User: What is the target, and where does the nanobody sit on it?

Expert: It is a RING-type E3 ubiquitin transferase from flowering plants, or possibly one domain of it. The site combines cysteine-bearing loops, neighbouring helices and a short stretch of strand.

User: The target sequence is: MVHRQAERDYIALMQEGKDLVIYALINHTAVRKLLKKYDKVCFNQGQAFRLQAQNLQIEILQSPWLRELMALHINLRETKIKLETEGPASLDGFSLTFDDNDKPSLSYELFDSLKLDTDLTCPICLDTVFDPVSLTCGHILCYMCACSAASVTIIDGLKAAEHNKRCPLCRKAGVYEGAVHLEELNNLLSRSCPEYWEQRLQSERVERVRQAKEHWELQCRAFLGV

The starting nanobody is: EVQLLESGGGLVQPGGSLRLSCAASGFIFSYYYMSWVRQAPGKGPEWVSGIRGHTGKTYYADSVKGRFTISRDNSKNTLYLQMNSLRAEDTAVYYCARLAGSDGDYDFYYRGQGTLVTVSS

Backbone model:
């Protein structure tokens, strides 16, 4: 049956995704523990290795696929798809949390001592990211905030961004054209912040209409030579 | 182009009140976290207050909590700062600012020309 084949494919994808998250966390943990032991023995060389390992941790933590895998697991847990065929304890720790300032983070805690947190605040509006995109540098913005920062319209989109446009956090140039939409994170946040999501949908509809009118009016003027 | 125009400054006695305004244009005002920053003579800039673009949640420096109120009217593209119980140490040029990211020289940092507030007897 088509539904049973799609369900088996979906469960297999979930298993591979969980294995990748576990693999990334274990490698991060093992490298960190090795560097702590090395620092106790070799103080100058240990510091150089820690700086290199920190850079590797930043790349892993900034990966859009890690964020999407974490969000996907939370989404599936909430839809009550059976995940009991997966490994027991390490993936139960995925959570979306808000701090005292209503700042969201996507977190994972392994063995009560190891923790990964991903800030889900847009640096442009400082609200929870809406319609999130990951820039090629790994930083997350709302899609329309990213369009504004890249000086492009919704109609033209981020693919039209000039190469000299910079990330508001790390200042790296050329990060907008290759930005990746984070669909699973979007779904997770939409369920977690329903009143906020409704307000943003309404305000963004109004802005989309306004930008479309301006785009169409500009096209008409160019055609008529005015 | 991004334009921010502050107004409402002036001379006021200690304990008095002022309301500052900032007219914004050239960007989608409702999307941006907006701030007030002040600079006293001979001192560096000091962040005073901020307000989120979509939720409207507000933040205050400890030095002004309970005395100042930030607000915005997205339909008029205007940012406000209501300043009550003013003190001599509040004397500064006040800037409306659009801030994003960390400190430094970023493309996303804009401020107006400022409005002077003088608190003196």
């Amino acid at each position: 049956m088509v539904h049973r084949q799609a369900e088996r494919d979906y469960i297999a994808l979930m298993q591979e995704g969980k294995d990748l998250v576990i693999y990334a966390l274990i490698n991060h943990t093992a490298v960190r523990k090795l560097l702590k032991k090395y620092d106790k023995v070799c103080f100058n060389q240990g510091q150089a290795f820690r700086l290199q390992a920190q850079n590797l941790q930043i790349e892993i933590l900034q990966s859009p696929w890690l964020r999407e895998l974490m969000a996907l697991h939370i989404n599936l847990r909430e839809t009550k798809i059976k995940l009991e065929t997966e490994g027991p304890a390490s993936l139960d720790g995925f959570s979306l949390t808000f701090d005292d300032n209503d700042k969201p983070s996507l977190s994972y805690e392994l063995f009560d001592s190891l923790k990964l947190d991903t800030d889900l605040t847009c640096p442009i509006c400082l609200d929870t990211v809406f319609d999130p995109v990951s820039l090629t540098c790994g930083h997350i913005l709302c899609y329309m905030c990213a369009c504004s920062a890249a000086s492009v319209t919704i109609i033209d989109g981020l693919k039209a961004a000039e190469h000299n446009k910079r990330c508001p956090l790390c200042r790296k140039a050329g990060v907008y054209e290759g930005a990746v939409h984070l669909e699973e994170l979007n779904n997770l946040l939409s369920r977690s912040c329903p009143e906020y999501w409704e307000q943003r949908l309404q305000s963004e509809r109004v802005e989309r209409v306004r930008q479309a009118k301006e785009h169409w009016e500009l096209q008409c003027r160019a055609f008529l030579g005015v | 182009e991004v334009q921010l125009l502050e107004s409402g400054g002036g001379l006021v006695q200690p304990g008095g009140s002022l309301r500052l305004s900032c007219a914004a244009s050239g960007f989608i005002f409702s999307y941006y976290y907006m701030s007030w920053v002040r600079q006293a003579p001979g001192k560096g800039p000091e962040w005073v207050s901020g307000i989120r673009g979509h939720t409207g949640k507000t933040y205050y420096a400890d030095s002004v909590k309970g005395r100042f109120t930030i607000s915005r009217d997205n339909s008029k593209n205007t940012l406000y700062l209501q300043m009550n119980s003013l003190r001599a140490e509040d004397t500064a040029v006040y800037y409306c600012a659009r801030l994003a990211g960390s400190d430094g020289d970023y493309d996303f940092y804009y401020r107006g020309q400022g409005t002077l507030v003088t608190v003196s007897s």

How should I read the comparisons?

Expert: All structures and shifts in binding come from computation, not measurement. Each variant is compared with the parent sequence, the best design so far. Numbering is sequential along each chain, not by an antibody scheme. Mutations are in the nanobody, and the residues they contact are the target's.

User: What happens with lysine in place of Arg52?

Expert: Arg52, in CDR2, forms a salt bridge with Asp127 and hydrogen-bonds to the backbones of Asn101 and Leu126. Computed binding goes down. No reliable pose emerges, but charge alone seems unable to replace arginine's branched, hydrogen-bonding tip.

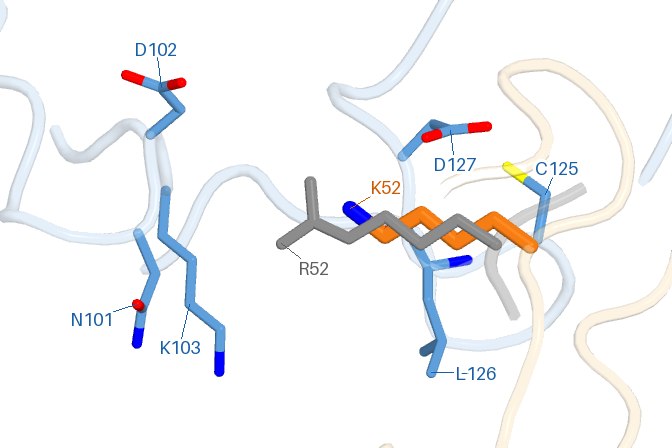
Lysine (orange) in place of Arg52 (gray), with target residues including Asn101, Leu126 and Asp127 in blue. In every panel, a dashed line is a polar contact in that particular model; the text goes by what most predictions agree on, which may be fewer bonds.

User: And alanine in place of Tyr32?

Expert: This CDR1 tyrosine rests against Ile124 and hydrogen-bonds to Ser148. The mutation is predicted to destabilize the complex greatly. Its pose is uncertain, but a methyl group probably cannot supply either interaction.

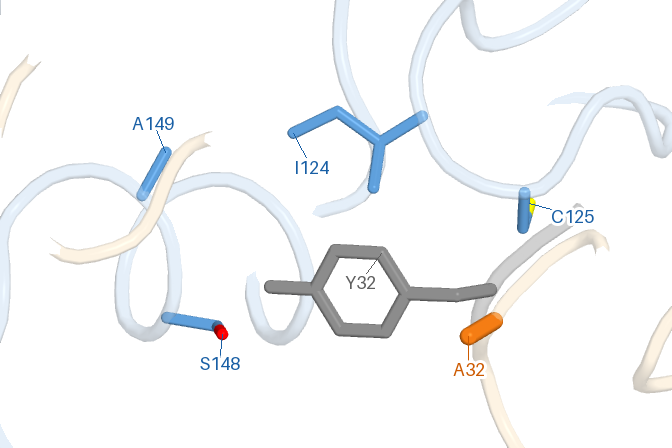
Alanine in place of Tyr32, near target Ile124 and Ser148.

User: Serine in place of Ile28, with tyrosine in place of His54?

Expert: Ile28 in CDR1 touches Glu207, while His54 in CDR2 meets Cys125, Asp127 and Arg200. The pair is predicted to be very harmful. There is no dependable structure, and neither mutation can be singled out.

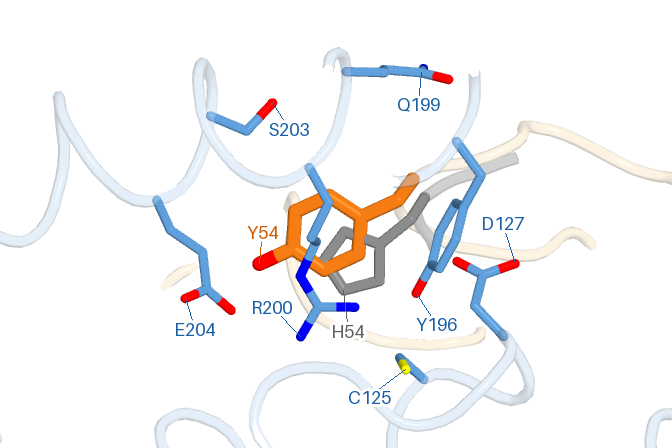
Tyrosine in place of His54, near target Cys125, Asp127 and Arg200.

User: Phenylalanine in place of Tyr31, with aspartate in place of Lys57?

Expert: Tyr31 in CDR1 lies against Met144 and Glu207, and Lys57 in CDR2 forms a salt bridge with Asp102. This variant is expected to reduce affinity sharply. Its geometry is unresolved, though repulsion between the new aspartate and target Asp102 is plausible.

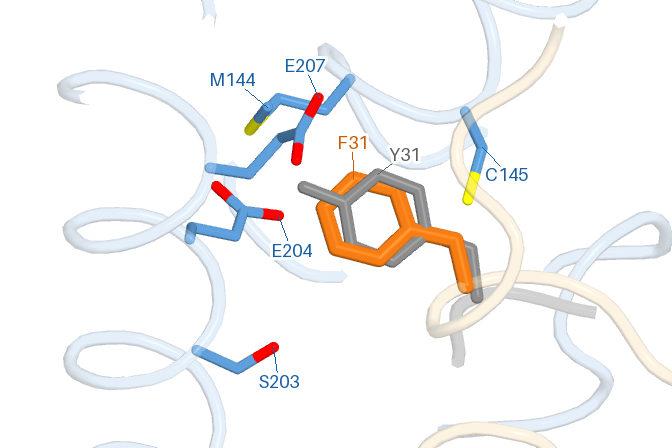
Phenylalanine in place of Tyr31, near target Met144 and Glu207.

User: What about threonine in place of Tyr33 and aspartate in place of His54?

Expert: Tyr33 in CDR1 covers Leu126 and bonds backbone to backbone with Ile124, while His54 adjoins Asp127. Computed binding falls steeply, leaving no trustworthy pose. Losing the ring beside Leu126 or bringing an acid near Asp127 could contribute.

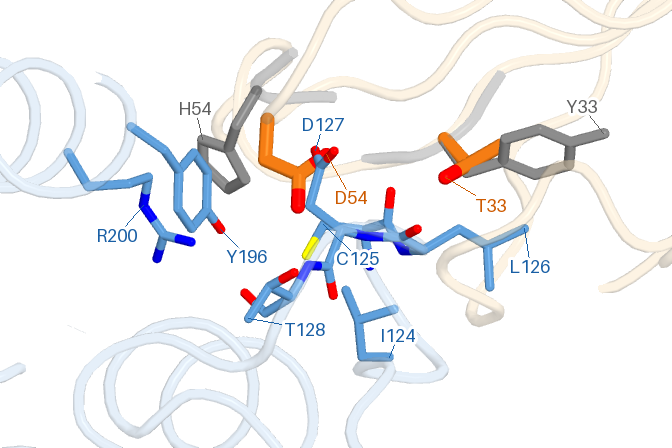
Aspartate in place of His54 and threonine in place of Tyr33, overlaid on the parent's pose near target Ile124, Leu126 and Asp127.

User: Phenylalanine in place of Tyr31, now with serine in place of Thr55?

Expert: Tyr31 contacts Met144 and Glu207; Thr55 in CDR2 hydrogen-bonds to Asp127 and touches Tyr196. Together the mutations are predicted to stabilize the complex, and both enter the parent sequence. Phe31 adds contact with Ser148, Ser55 keeps the Asp127 bonds but leaves Tyr196, and nanobody Tyr59 settles against Asn101. Neither mutation earns sole credit, but Asp57 now looks the likelier cause of the earlier loss.

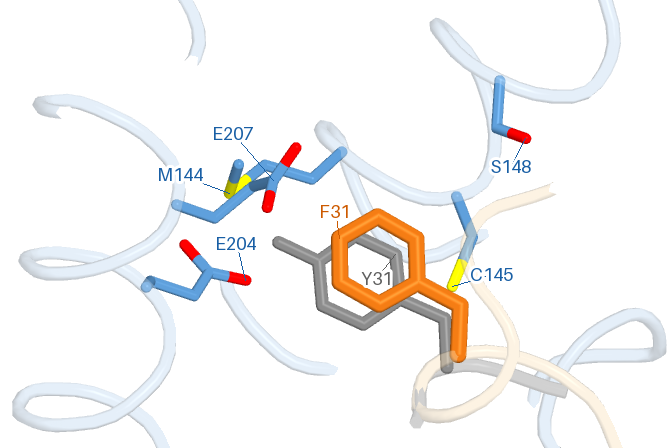
Phenylalanine in place of Tyr31, near target Met144, Ser148 and Glu207.

User: Arginine in place of Ser55?

Expert: Ser55 bonds to Asp127 through both backbone and side chain. Arginine is predicted to be strongly harmful. No pose is reliable, but this spot may need a small hydroxyl residue more than an opposite charge.

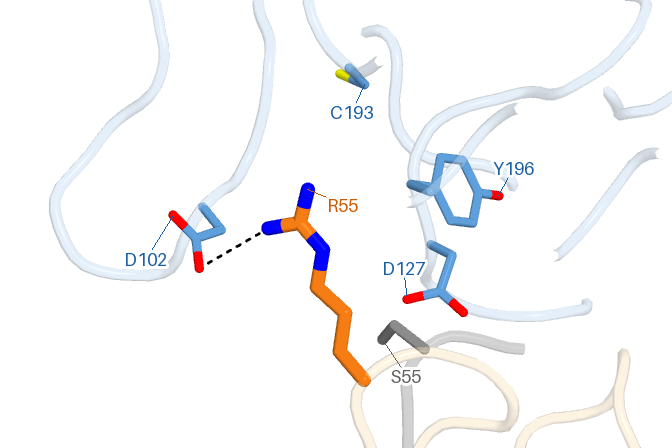
Arginine in place of Ser55, near target Asp127 and Tyr196.

User: Phenylalanine in place of Arg52, plus glutamine in place of Tyr59?

Expert: Arg52 pairs with Asp127, and both CDR2 residues hydrogen-bond to the Asn101 backbone. A large drop in affinity is expected. The variant cannot be placed with confidence, so lost polar contacts are only a possible cause.

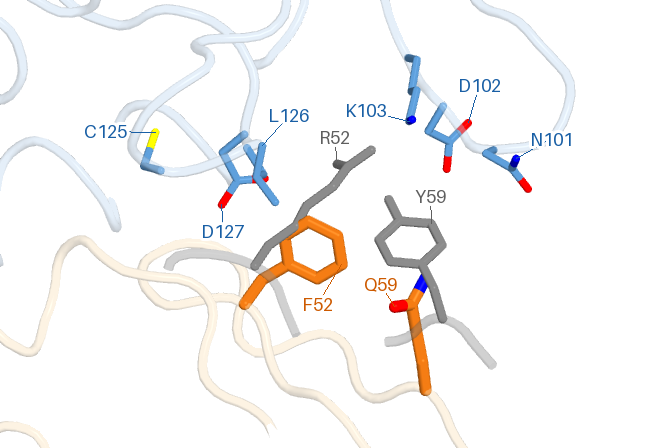
Phenylalanine in place of Arg52 and glutamine in place of Tyr59, near target Asn101, Leu126 and Asp127.

User: Phenylalanine in place of Tyr33, with glutamate in place of Gly104?

Expert: Tyr33 lies against Cys125 and Leu126, while Gly104 in CDR3 has no lasting contact. The combination is predicted to destabilize the complex. Phe33 keeps the old contacts, Glu104 reaches Asn164, and new hydrogen bonds appear elsewhere, but nanobody Lys57 loses its salt bridge with Asp102. That loss may outweigh the gains.

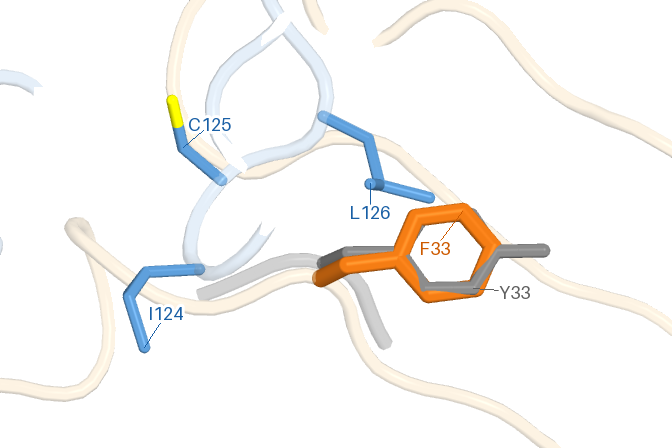
Phenylalanine in place of Tyr33, near target Ile124, Cys125 and Leu126.

User: How does aspartate in place of Tyr59 fare?

Expert: Tyr59 leans on Asn101 and bonds to its backbone. Computed binding goes up, so Asp59 joins the parent sequence. It makes no steady contact, nanobody Arg52 loses its Asn101 bond and Asp127 salt bridge, and nanobody Gly53 loses its backbone bond to Cys125. The contacts do not explain the gain.

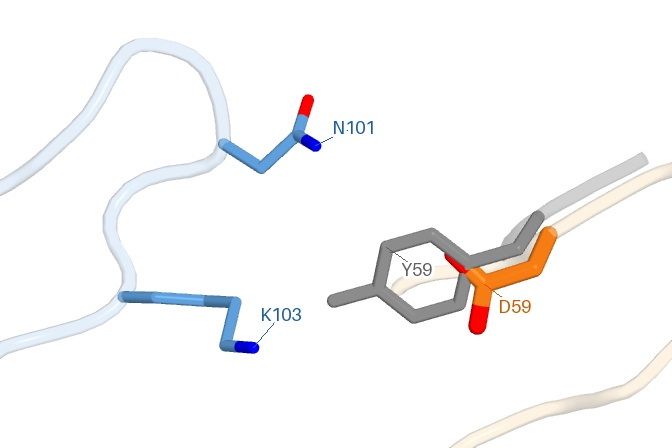
Aspartate in place of Tyr59, near target Asn101 and Lys103.

User: Threonine in place of Ile28?

Expert: Ile28 rests on Glu207. The mutation is predicted to be harmless but no real help, so the parent sequence stays. Thr28 only grazes Glu207 and Arg210, suggesting that this packing matters little.

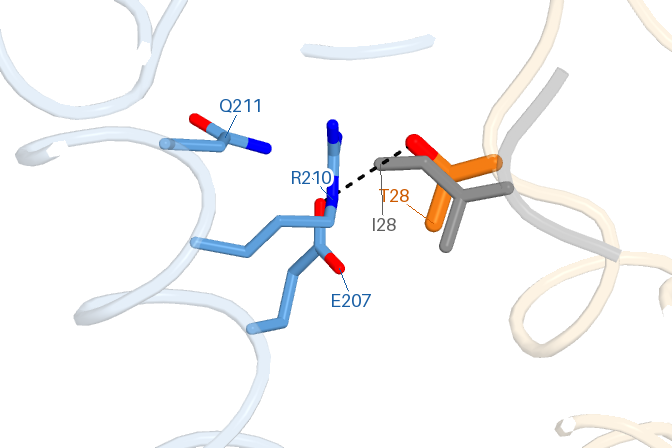
Threonine in place of Ile28, near target Glu207 and Arg210.

User: Alanine in place of Gly53, with phenylalanine in place of His54?

Expert: Gly53 in CDR2 only brushes Cys125 and Asp127; His54 touches Cys125 and hydrogen-bonds to Arg200. The pair is expected to enhance affinity and is carried forward. Ala53 fits against Cys125 and restores the backbone bond, while Phe54 contacts Cys125, Arg200 and Ser203. Elsewhere in the nanobody, Asp107 gains a salt bridge with Arg171, and Arg52 loses its Leu126 bond. Fuller nonpolar packing around Cys125 probably helps, though each mutation's share is unknown.

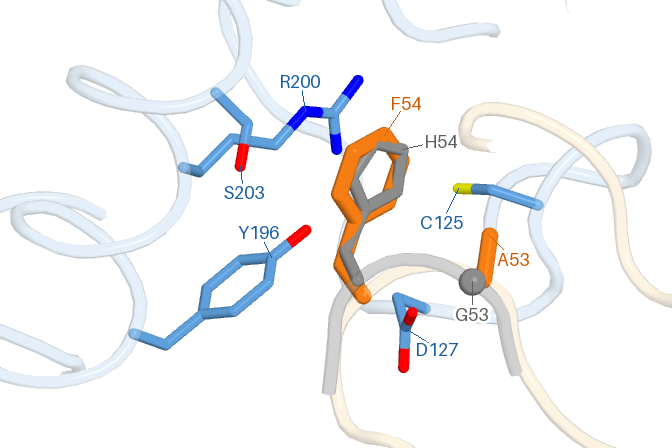
Phenylalanine in place of His54 and alanine in place of Gly53, near target Cys125, Arg200 and Ser203.

User: Tyrosine in place of Phe31, with threonine in place of Ser55?

Expert: Phe31 touches Met144 and Glu207, and Ser55 bonds to Asp127. Computed binding is essentially unchanged, and the parent sequence stands. Tyr31 adds Cys145 and Thr55 regains Tyr196, perhaps offset by nanobody Asp107 losing its salt bridge. The earlier advantage of Phe31 with Ser55 seems to depend on context.

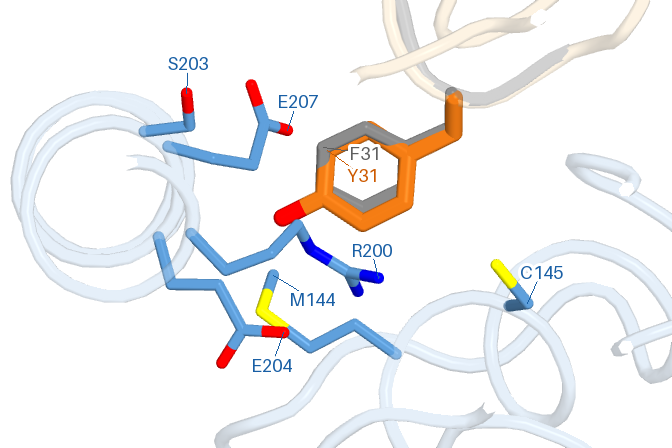
Tyrosine in place of Phe31, near target Met144, Cys145 and Glu207.

User: Histidine in place of Arg52?

Expert: Arg52 now sits against Leu126, close to the similarly charged Lys103. Histidine is predicted to be harmful and is not kept. It hydrogen-bonds to Asp127 and the Leu126 backbone, but nanobody Lys57 loses its salt bridge and nanobody Asp107 its packing against Arg171, which may cost more.

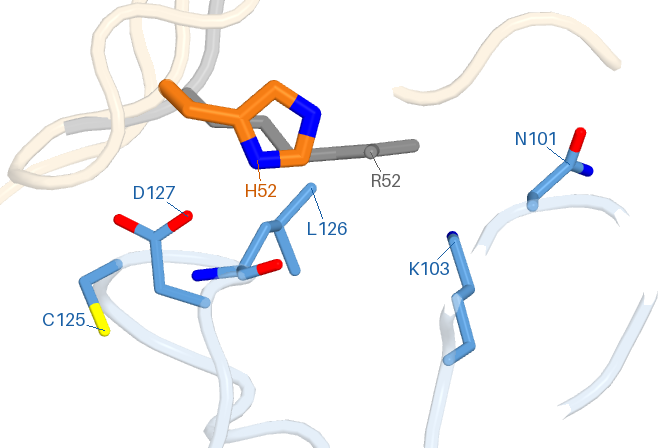
Histidine in place of Arg52, near target Lys103, Leu126 and Asp127.

User: Which design is best overall?

Expert: The one carrying Phe31, Ala53, Phe54, Ser55 and Asp59, with a confidently modelled interface and far better predicted binding than the start: EVQLLESGGGLVQPGGSLRLSCAASGFIFSFYYMSWVRQAPGKGPEWVSGIRAFSGKTDYADSVKGRFTISRDNSKNTLYLQMNSLRAEDTAVYYCARLAGSDGDYDFYYRGQGTLVTVSS

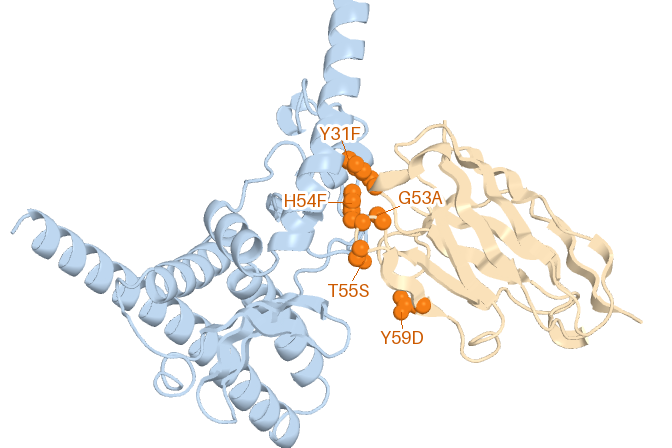
The final complex, with the target pale blue, the nanobody pale orange and side chains that differ from the start as orange spheres.

User: What does this target want from a binder?

Expert: The predictions favor gripping the target loop from Pro123 to Asp127 with backbone hydrogen bonds and surrounding it with rings. On the nanobody, that means tyrosines at 32 and 33, either phenylalanine or tyrosine at 31, Ala53 with Phe54, and Phe108 against target Ile124 and Pro168. They also favor arginine at 52, serine or threonine at 55, aspartate at 59, and salt bridges from Lys57 and Asp107 to target Asp102 and Arg171.

They disfavor alanine at 32, arginine at 55, and lysine or histidine at 52. Aspartate at 54 or 57 also looks risky, though that evidence comes only from paired mutations.